# Fitting a minibinder to a MaoC-like domain

The surface this binder covers has two neighbouring parts: the exposed edge of a β-sheet and a largely hydrophobic face built from helices. They belong to a MaoC-like domain-containing protein. Our 63-residue minibinder lays a strand along the sheet and rests two helices on the face beside it.

Target: MTQHSVLFQTEQIAAYARASGDMNPIHLDEKFARSVGLPGVIAHGMLQMSIAAVVAGKAAGGPQRLRRFACRFAGMVEPGDTVTFSAEPTEPGRLQVRAVNQHGDVILTKAYAEFEPGLPPLDDDDAA

Starting binder: GYYGETVDVIIPKDSKKPFEAVAIHELGYNEEEYEKKKNDPEFKKIREKMLKELEKILKEYGL

Computed backbone of the complex, before any changes:
């Protein structure tokens, strides 16, 4: 199982907003986010997907092998949250992807990646 | 992408980075539109700038 933990901070969320052009105030303005029923600003789903895709690429044995990534953004991620992203093989050419915060809350659901097999990612005797 | 949304992203065969599909999706292009524009100099410039900034963020996360 390949995994990586990320501490989400306001600075990186703001940097992603500038880089992506997604300046939706739910990611940047605490008062606005609360006014629409959120607990405060939240991280972009596609920032979370970017992280998960790197983890999945490592689990696939190389980022060039990834062909598909799918998930649902089920949990909100706030500044100060630590989210652990993981990927593990379930069958040839497929990875289950998970993201869980410091409280055990599920952040991504129905999350998986597909990759073009050249080498099996982690169920091979030569992985050691 | 936003809270409650489902995404299903096909990663182009010529992609060298797992998060390149994120850049294409954020620019609002589907796979067919991407194939038409991928060699356009202005589109490449915007895409590469976004990828470079995203790499900086990912490096801060240890990725």
């Amino acid at each position: 199982m390949t995994q990586h933990s990320v501490l989400f901070q306001t600075e990186q969320i703001a940097a992603y907003a500038r880089a992506s052009g997604d300046m939706n105030p739910i990611h940047l303005d605490e008062k606005f986010a609360r006014s629409v029923g959120l607990p405060g600003v939240i991280a972009h789903g596609m920032l979370q997907m970017s992280i998960a895709a790197v983890v999945a690429g490592k689990a696939a044995g190389g980022p060039q092998r990834l062909r598909r990534f799918a998930c649902r953004f089920a949990g909100m991620v706030e500044p100060g949250d630590t989210v652990t992203f993981s990927a593990e093989p379930t069958e040839p050419g497929r990875l289950q992807v998970r993201a869980v915060n410091q409280h055990g809350d599920v952040i991504l659901t129905k999350a998986y990646a597909e990759f073009e097999p050249g080498l099996p990612p982690l169920d091979d005797d030569d992985a050691a | 992408g936003y809270y409650g949304e489902t995404v299903d992203v096909i990663i182009p065969k010529d992609s060298k980075k797992p998060f390149e599909a994120v850049a294409i999706h954020e620019l609002g292009y589907n796979e067919e539109e991407y194939e038409k524009k991928k060699n356009d100099p202005e589109f490449k410039k915007i895409r590469e700038k976004m990828l470079k900034e995203l790499e900086k963020i990912l490096k801060e996360y240890g990725l």

All structures and binding effects here come from computation, not measurement. Each mutant is built on the current lead, the best design so far, and compared with it. Mutations are always in the binder, and the residues they touch belong to the target.

## The binder's ends and first helix

Q: At the binder's tail, L63 rests on target H4, I51 and V54. Strand residue E5 bonds to F73 through its backbone, and P12 has no steady partner. True or false: the E5D/P12V/L63I mutant is predicted to bind less tightly than the starting design.

A: True. D5 and I63 keep the same partners and V12 finds none, so the contacts offer little explanation.

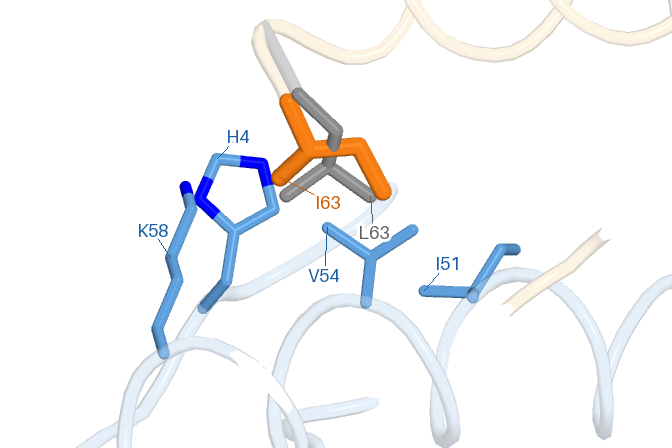
L63I near target H4, I51 and V54, with the old side chain gray, the new one orange and target residues blue. Each close-up shows one of several predicted models, with close polar atoms joined by dashes; a bond that most other predictions lack is treated as absent in the text.

Q: Loop residue Y3 covers target A74, G75 and M76. In the first helix, E26 hydrogen-bonds to Y16, touches S20 and M46, and sits near the like-charged D22. E53, in the third helix, touches A19. Does Y3K/E26M/E53M leave binding intact?

A: No, predicted binding suffers. M53 still meets A19, but K3 reaches only A74, and M26 leans on Y16 without a hydrogen bond. Those losses may outweigh any relief from charge repulsion.

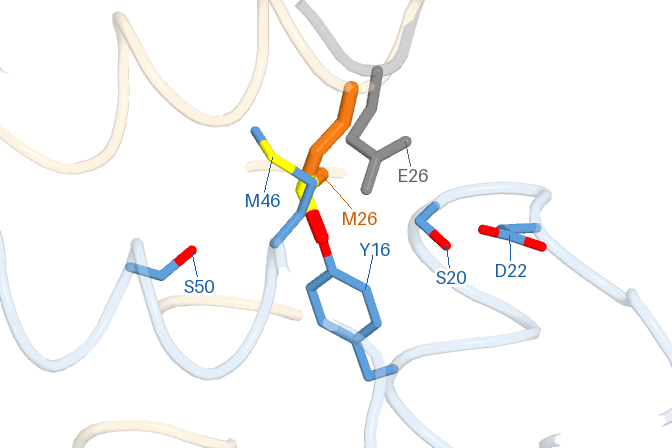
E26M beside target Y16, S20, D22 and M46.

Q: Y2 grazes target F73, loop residue F19 sits on S50 and V54, and E53 meets A19. What does Y2F/F19P/E53M do to predicted binding?

A: Decline, and a steep one. F2 gains M46 and M53 keeps A19, but P19 trades the phenylalanine's partners for P63. Binder E26 also loses its bond to Y16. Proline may both uncover the helical face and reshape the loop.

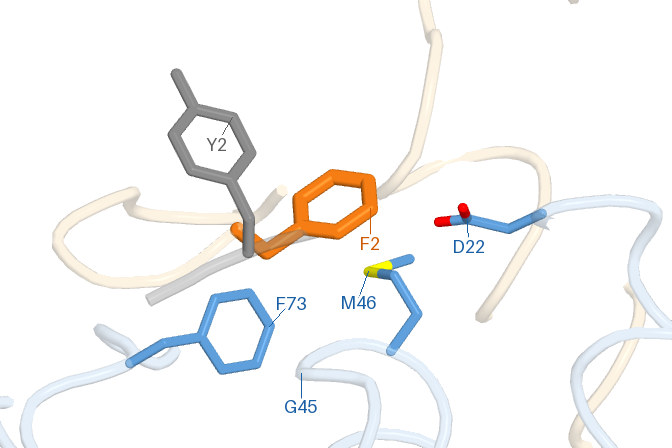
Y2F near target G45, M46 and F73.

## The strand pairing and its surroundings

Q: On the binder's strand, D8 forms a salt bridge with target R68 and touches A70, while V9 meets M49 and pairs with the F69 backbone. E26 bonds to Y16. Is D8E/V9F/E26L a better, worse or equivalent binder?

A: Worse, by prediction. E8 keeps the bridge and adds a hydrogen bond to Y112, and F9 adds packing on F69. However, L26 cannot bond to Y16, and binder V22 and L54 slip off S50. The bulkier strand may be nudging the helices aside.

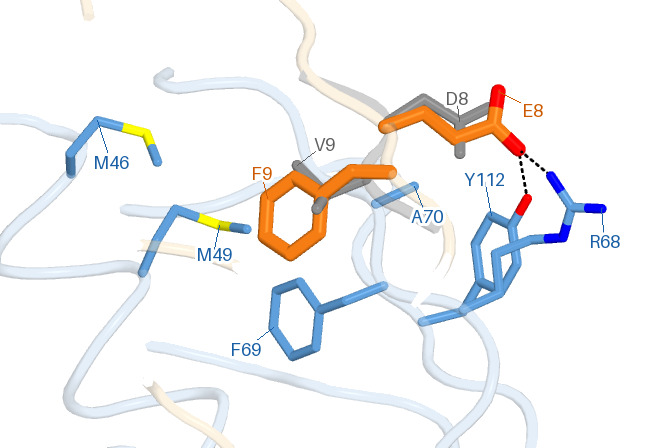
V9F and D8E among target M49, R68, F69, A70 and Y112.

Q: G1 brushes target G45, M46 and F73. In the third helix, M50 touches S20, while Y61 lies on V6, Q12 and I51 and bonds to the H4 backbone. True or false: G1Q/M50I/Y61M weakens predicted binding.

A: False; it is roughly equal, and the current lead stays. Q1 settles on M46 and F73, M61 gives up the H4 bond but reaches F8, and I50 only skims A19. Gains and losses may cancel.

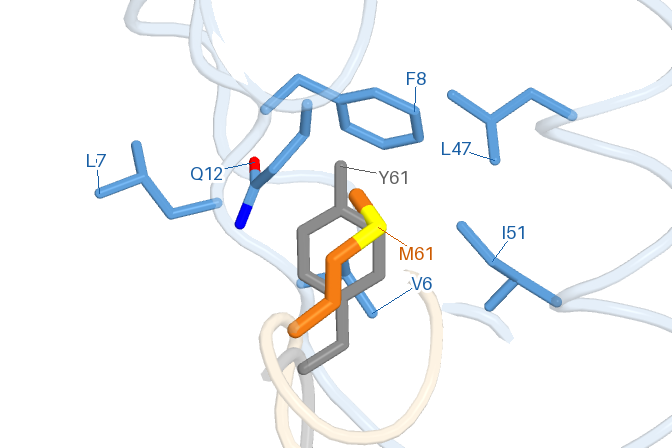
Y61M near target V6, F8, Q12 and I51.

Q: Binder K16 grazes target P63, E26 bonds to Y16, and M50 touches S20. Does binding survive K16A/E26Q/M50A intact?

A: No, it is predicted to weaken. A16 stays peripheral, Q26 makes no bond to Y16 here, and A50 hardly reaches A19. Binder F19 also lifts off S50 and V54. Thinner coverage of the helical face is a plausible cause.

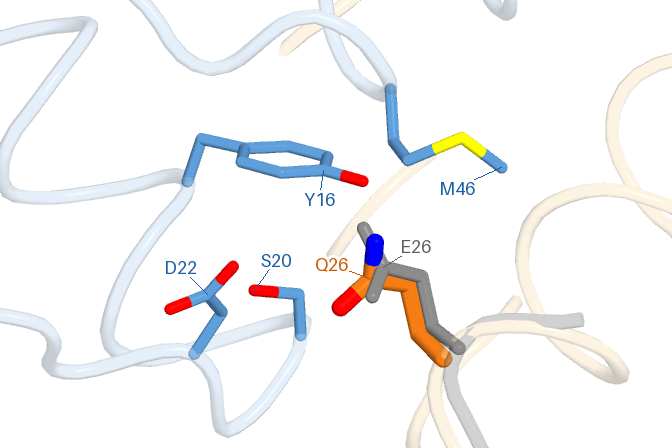
E26Q beside target Y16, S20, D22 and M46.

Q: D8 bridges to target R68, V9 meets M49, and E26 bonds to Y16 close to D22. What verdict describes the predicted effect of D8W/V9M/E26K?

A: Decline. K26 forms a salt bridge with D22, W8 reaches Y112, and M9 adds packing on F69. Yet the R68 bridge and Y16 bond are gone, as is binder E5's backbone bond to F73. The new contacts apparently fail to repay the polar ones lost.

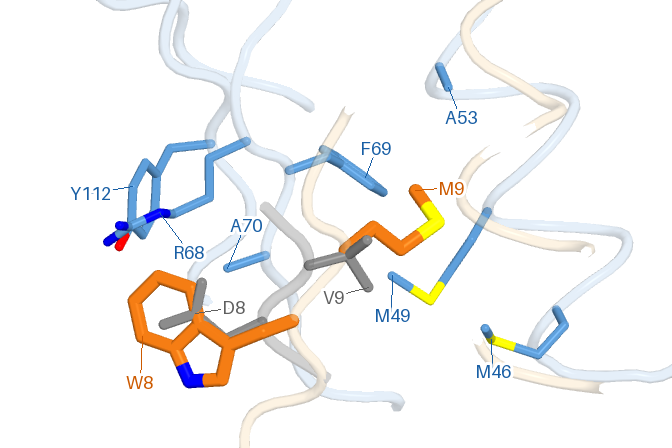
V9M and D8W among target M49, R68, F69, A70 and Y112.

Q: Y3 covers target A74 through M76, D8 bridges to R68, and L63 rests on H4, I51 and V54. How does Y3L/D8M/L63Q rate: better, worse or equivalent?

A: Far worse in the prediction. L3 misses M76, uncharged M8 cannot form the bridge, and polar Q63 has no steady contact. Loosening several separate anchors at once probably explains the size of the drop.

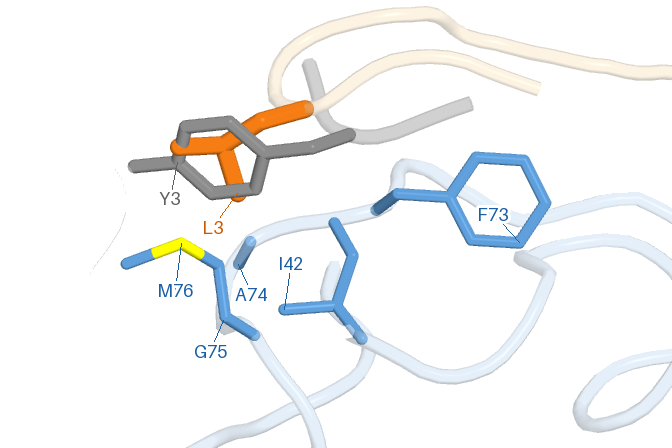
Y3L near target A74, G75 and M76.

## The helical face

Q: In the third helix, E53 touches target A19 and L58 lies against S50 and I51. Loop residue P12 has no steady partner. True or false: P12V/E53P/L58A is expected to bind less tightly than the current lead.

A: True, much less tightly. V12 stays unengaged, and A58 loses hold of the target. P53 still touches A19, but proline lacks the backbone NH that a helix needs, so it may distort this one.

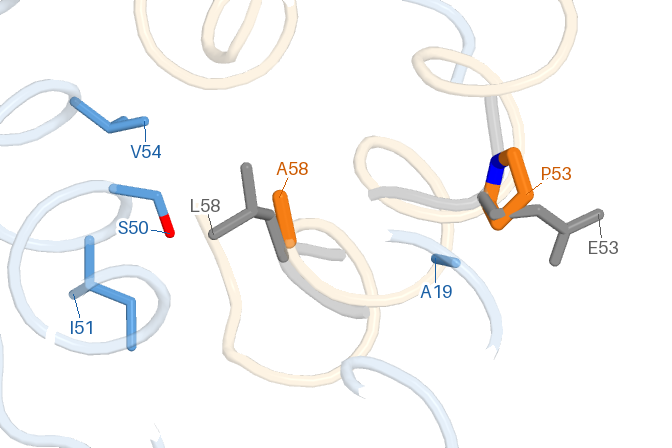
L58A and E53P facing target A19, S50, I51 and V54.

Q: E26 bonds to target Y16 near the acidic D22, and M50 touches S20. Does E26Q/M50F preserve binding?

A: Yes, and predicted binding improves, making this the current lead. Q26 keeps the Y16 bond without placing a negative charge beside D22, while F50 spreads over Y16, A19 and S20. E26Q fared poorly alongside K16A and M50A, so its value may depend on a well-filled neighbouring site.

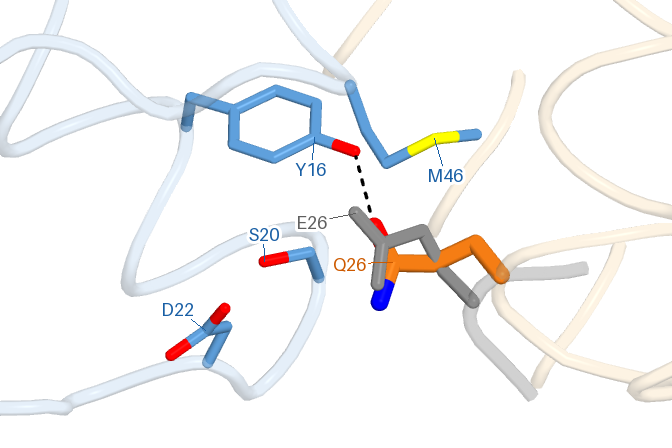
E26Q with target Y16, S20, D22 and M46.

Q: Loop residue P18 touches target A53, V54 and P63, and first-helix V22 meets M46, M49 and S50. Y61 lies on V6, Q12 and I51 and bonds to H4. What is the predicted consequence of P18A/V22P/Y61M?

A: Improvement, and all three mutations join the current lead. A18 gives up P63 and P22 gives up M46, but M61 reaches F8, and binder G1 gains a backbone bond to G45. Flexible methionine may suit that hydrophobic patch, though it also appeared in a neutral mutant and cannot take sole credit.

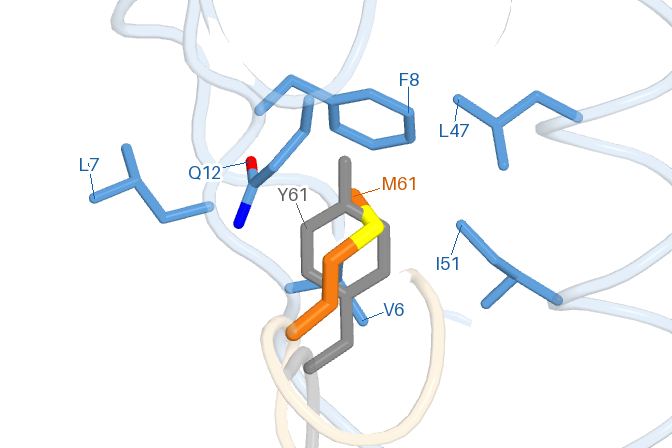
Y61M against target V6, F8, Q12 and I51.

Q: V9 on the strand and P22 on the first helix both touch target M49, and P22 also meets S50. Is V9Y/P22F better, worse or equivalent?

A: Worse, as modelled. Y9 reaches M46, and F22 reaches A53 and F69. Meanwhile, binder V7 loses M46 and M49, and H25 loses M46. The large rings seem to displace existing packing.

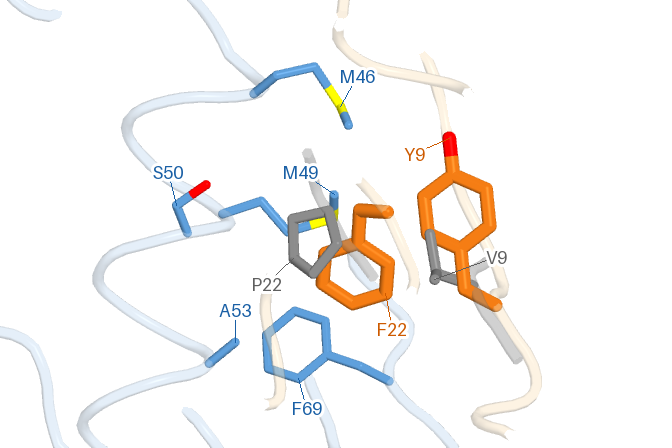
V9Y and P22F around target M46, M49, A53 and F69.

Q: Along the third helix, F50 covers target Y16, A19 and S20, L54 touches Y16, and L58 now only brushes L47, I51 and V54. True or false: F50I/L54I/L58F lowers predicted affinity.

A: True, and sharply. I54 keeps Y16, and F58 presses on L47, S50, I51 and V54. But I50 merely skims A19, and the binder's G1 bond to G45 disappears. Extra bulk at 58 apparently cannot make up for a vacated patch at 50.

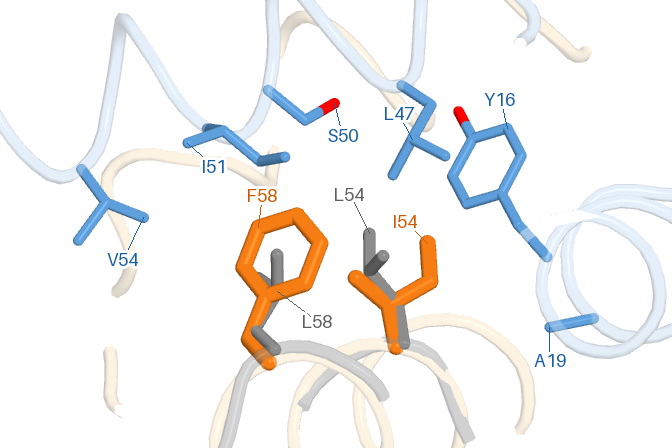
L58F and L54I facing target Y16, L47, S50, I51 and V54.

## The rim and the patch around target Y16

Q: Loop residue K17 grazes target P63. In the third helix, E60 grazes Q12 and R47 has no steady partner. Does K17Y/R47L/E60D leave binding intact?

A: Yes, it is predicted to strengthen, and this mutant becomes the current lead. The new side chains are as peripheral as the old. Binder L58 settles onto I51, while V9 loses M49 and F19 loses V54. These contacts do not explain the gain.

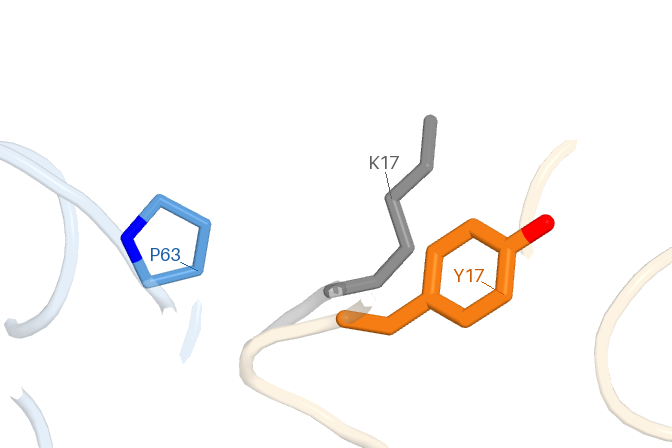
K17Y near target P63.

Q: First-helix H25 touches target M46, loop residue Y29 has no steady partner, and F50 covers Y16, A19 and S20. Which word sums up the predicted effect of H25R/Y29K/F50L?

A: Decline, a large one. R25 keeps M46, and K29 stays unengaged. L50 holds A19 and S20 but misses Y16, suggesting that hydrophobicity alone cannot replace the ring's reach.

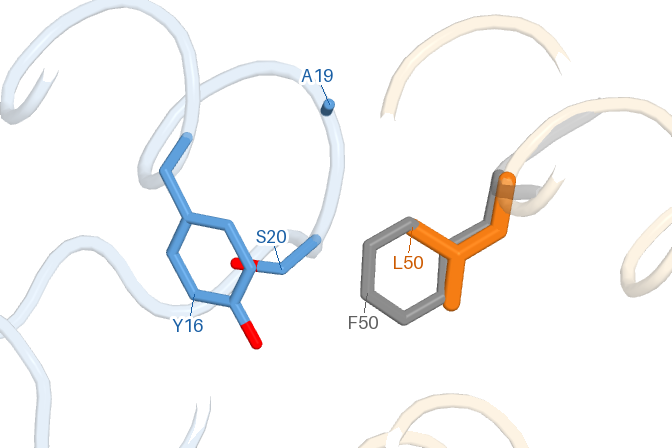
F50L beside target Y16, A19 and S20.

Q: Y2 grazes target F73, third-helix E42 has no steady partner, and F50 covers Y16, A19 and S20. Is Y2F/E42K/F50I better, worse or equivalent?

A: Far worse, by prediction. F2 and K42 contribute as little contact as before, while I50 only brushes A19. Losing the ring is the likeliest cause. Isoleucine was tolerated in an earlier mutant, but there it replaced methionine, which covered less.

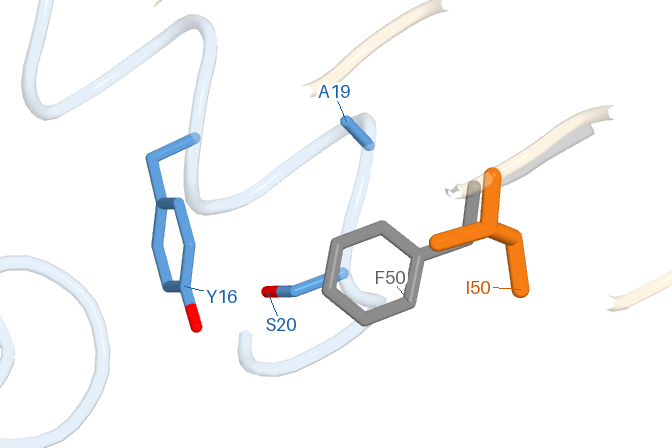
F50I beside target Y16, A19 and S20.

## What this surface asks for

The best design carries K17Y, P18A, V22P, E26Q, R47L, M50F, E60D and Y61M. It is predicted to bind far better than the starting binder, with a confidently modelled interface.

Final binder: GYYGETVDVIIPKDSKYAFEAPAIHQLGYNEEEYEKKKNDPEFKKILEKFLKELEKILKDMGL

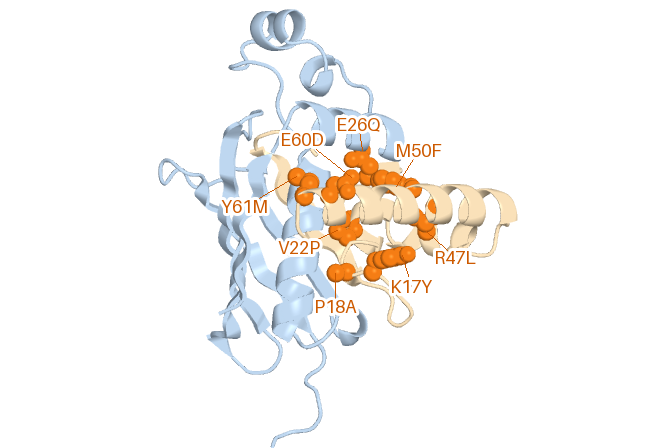
The final complex, with the target pale blue, the binder pale orange and side chains that differ from the start as orange spheres.

Because the mutations came in groups, each preference is an inference. Along the sheet, the predictions favor backbone pairing from binder positions 4, 5, 7, 9 and 11 to target F73, C71, F69 and R67. They also favor aspartate at 8 opposite target R68, a compact valine at 9, and tyrosine at 3 over target A74 through M76.

On the helical face, the clearest predicted preference is phenylalanine at binder position 50, covering target Y16, A19 and S20. It goes well with glutamine at 26, which in the final model hydrogen-bonds to both Y16 and D22. A small residue at binder 22, a ring at 19, leucines at 54, 58 and 63, and methionine at 61 complete the packing.

The predictions discourage aliphatic replacements for F50, bulk at 9 and 22, side chains at 26 that cannot bond to target Y16, proline at 19 or 53, and a polar residue at 63. Above all, they favor new contacts that leave the neighbouring ones in place.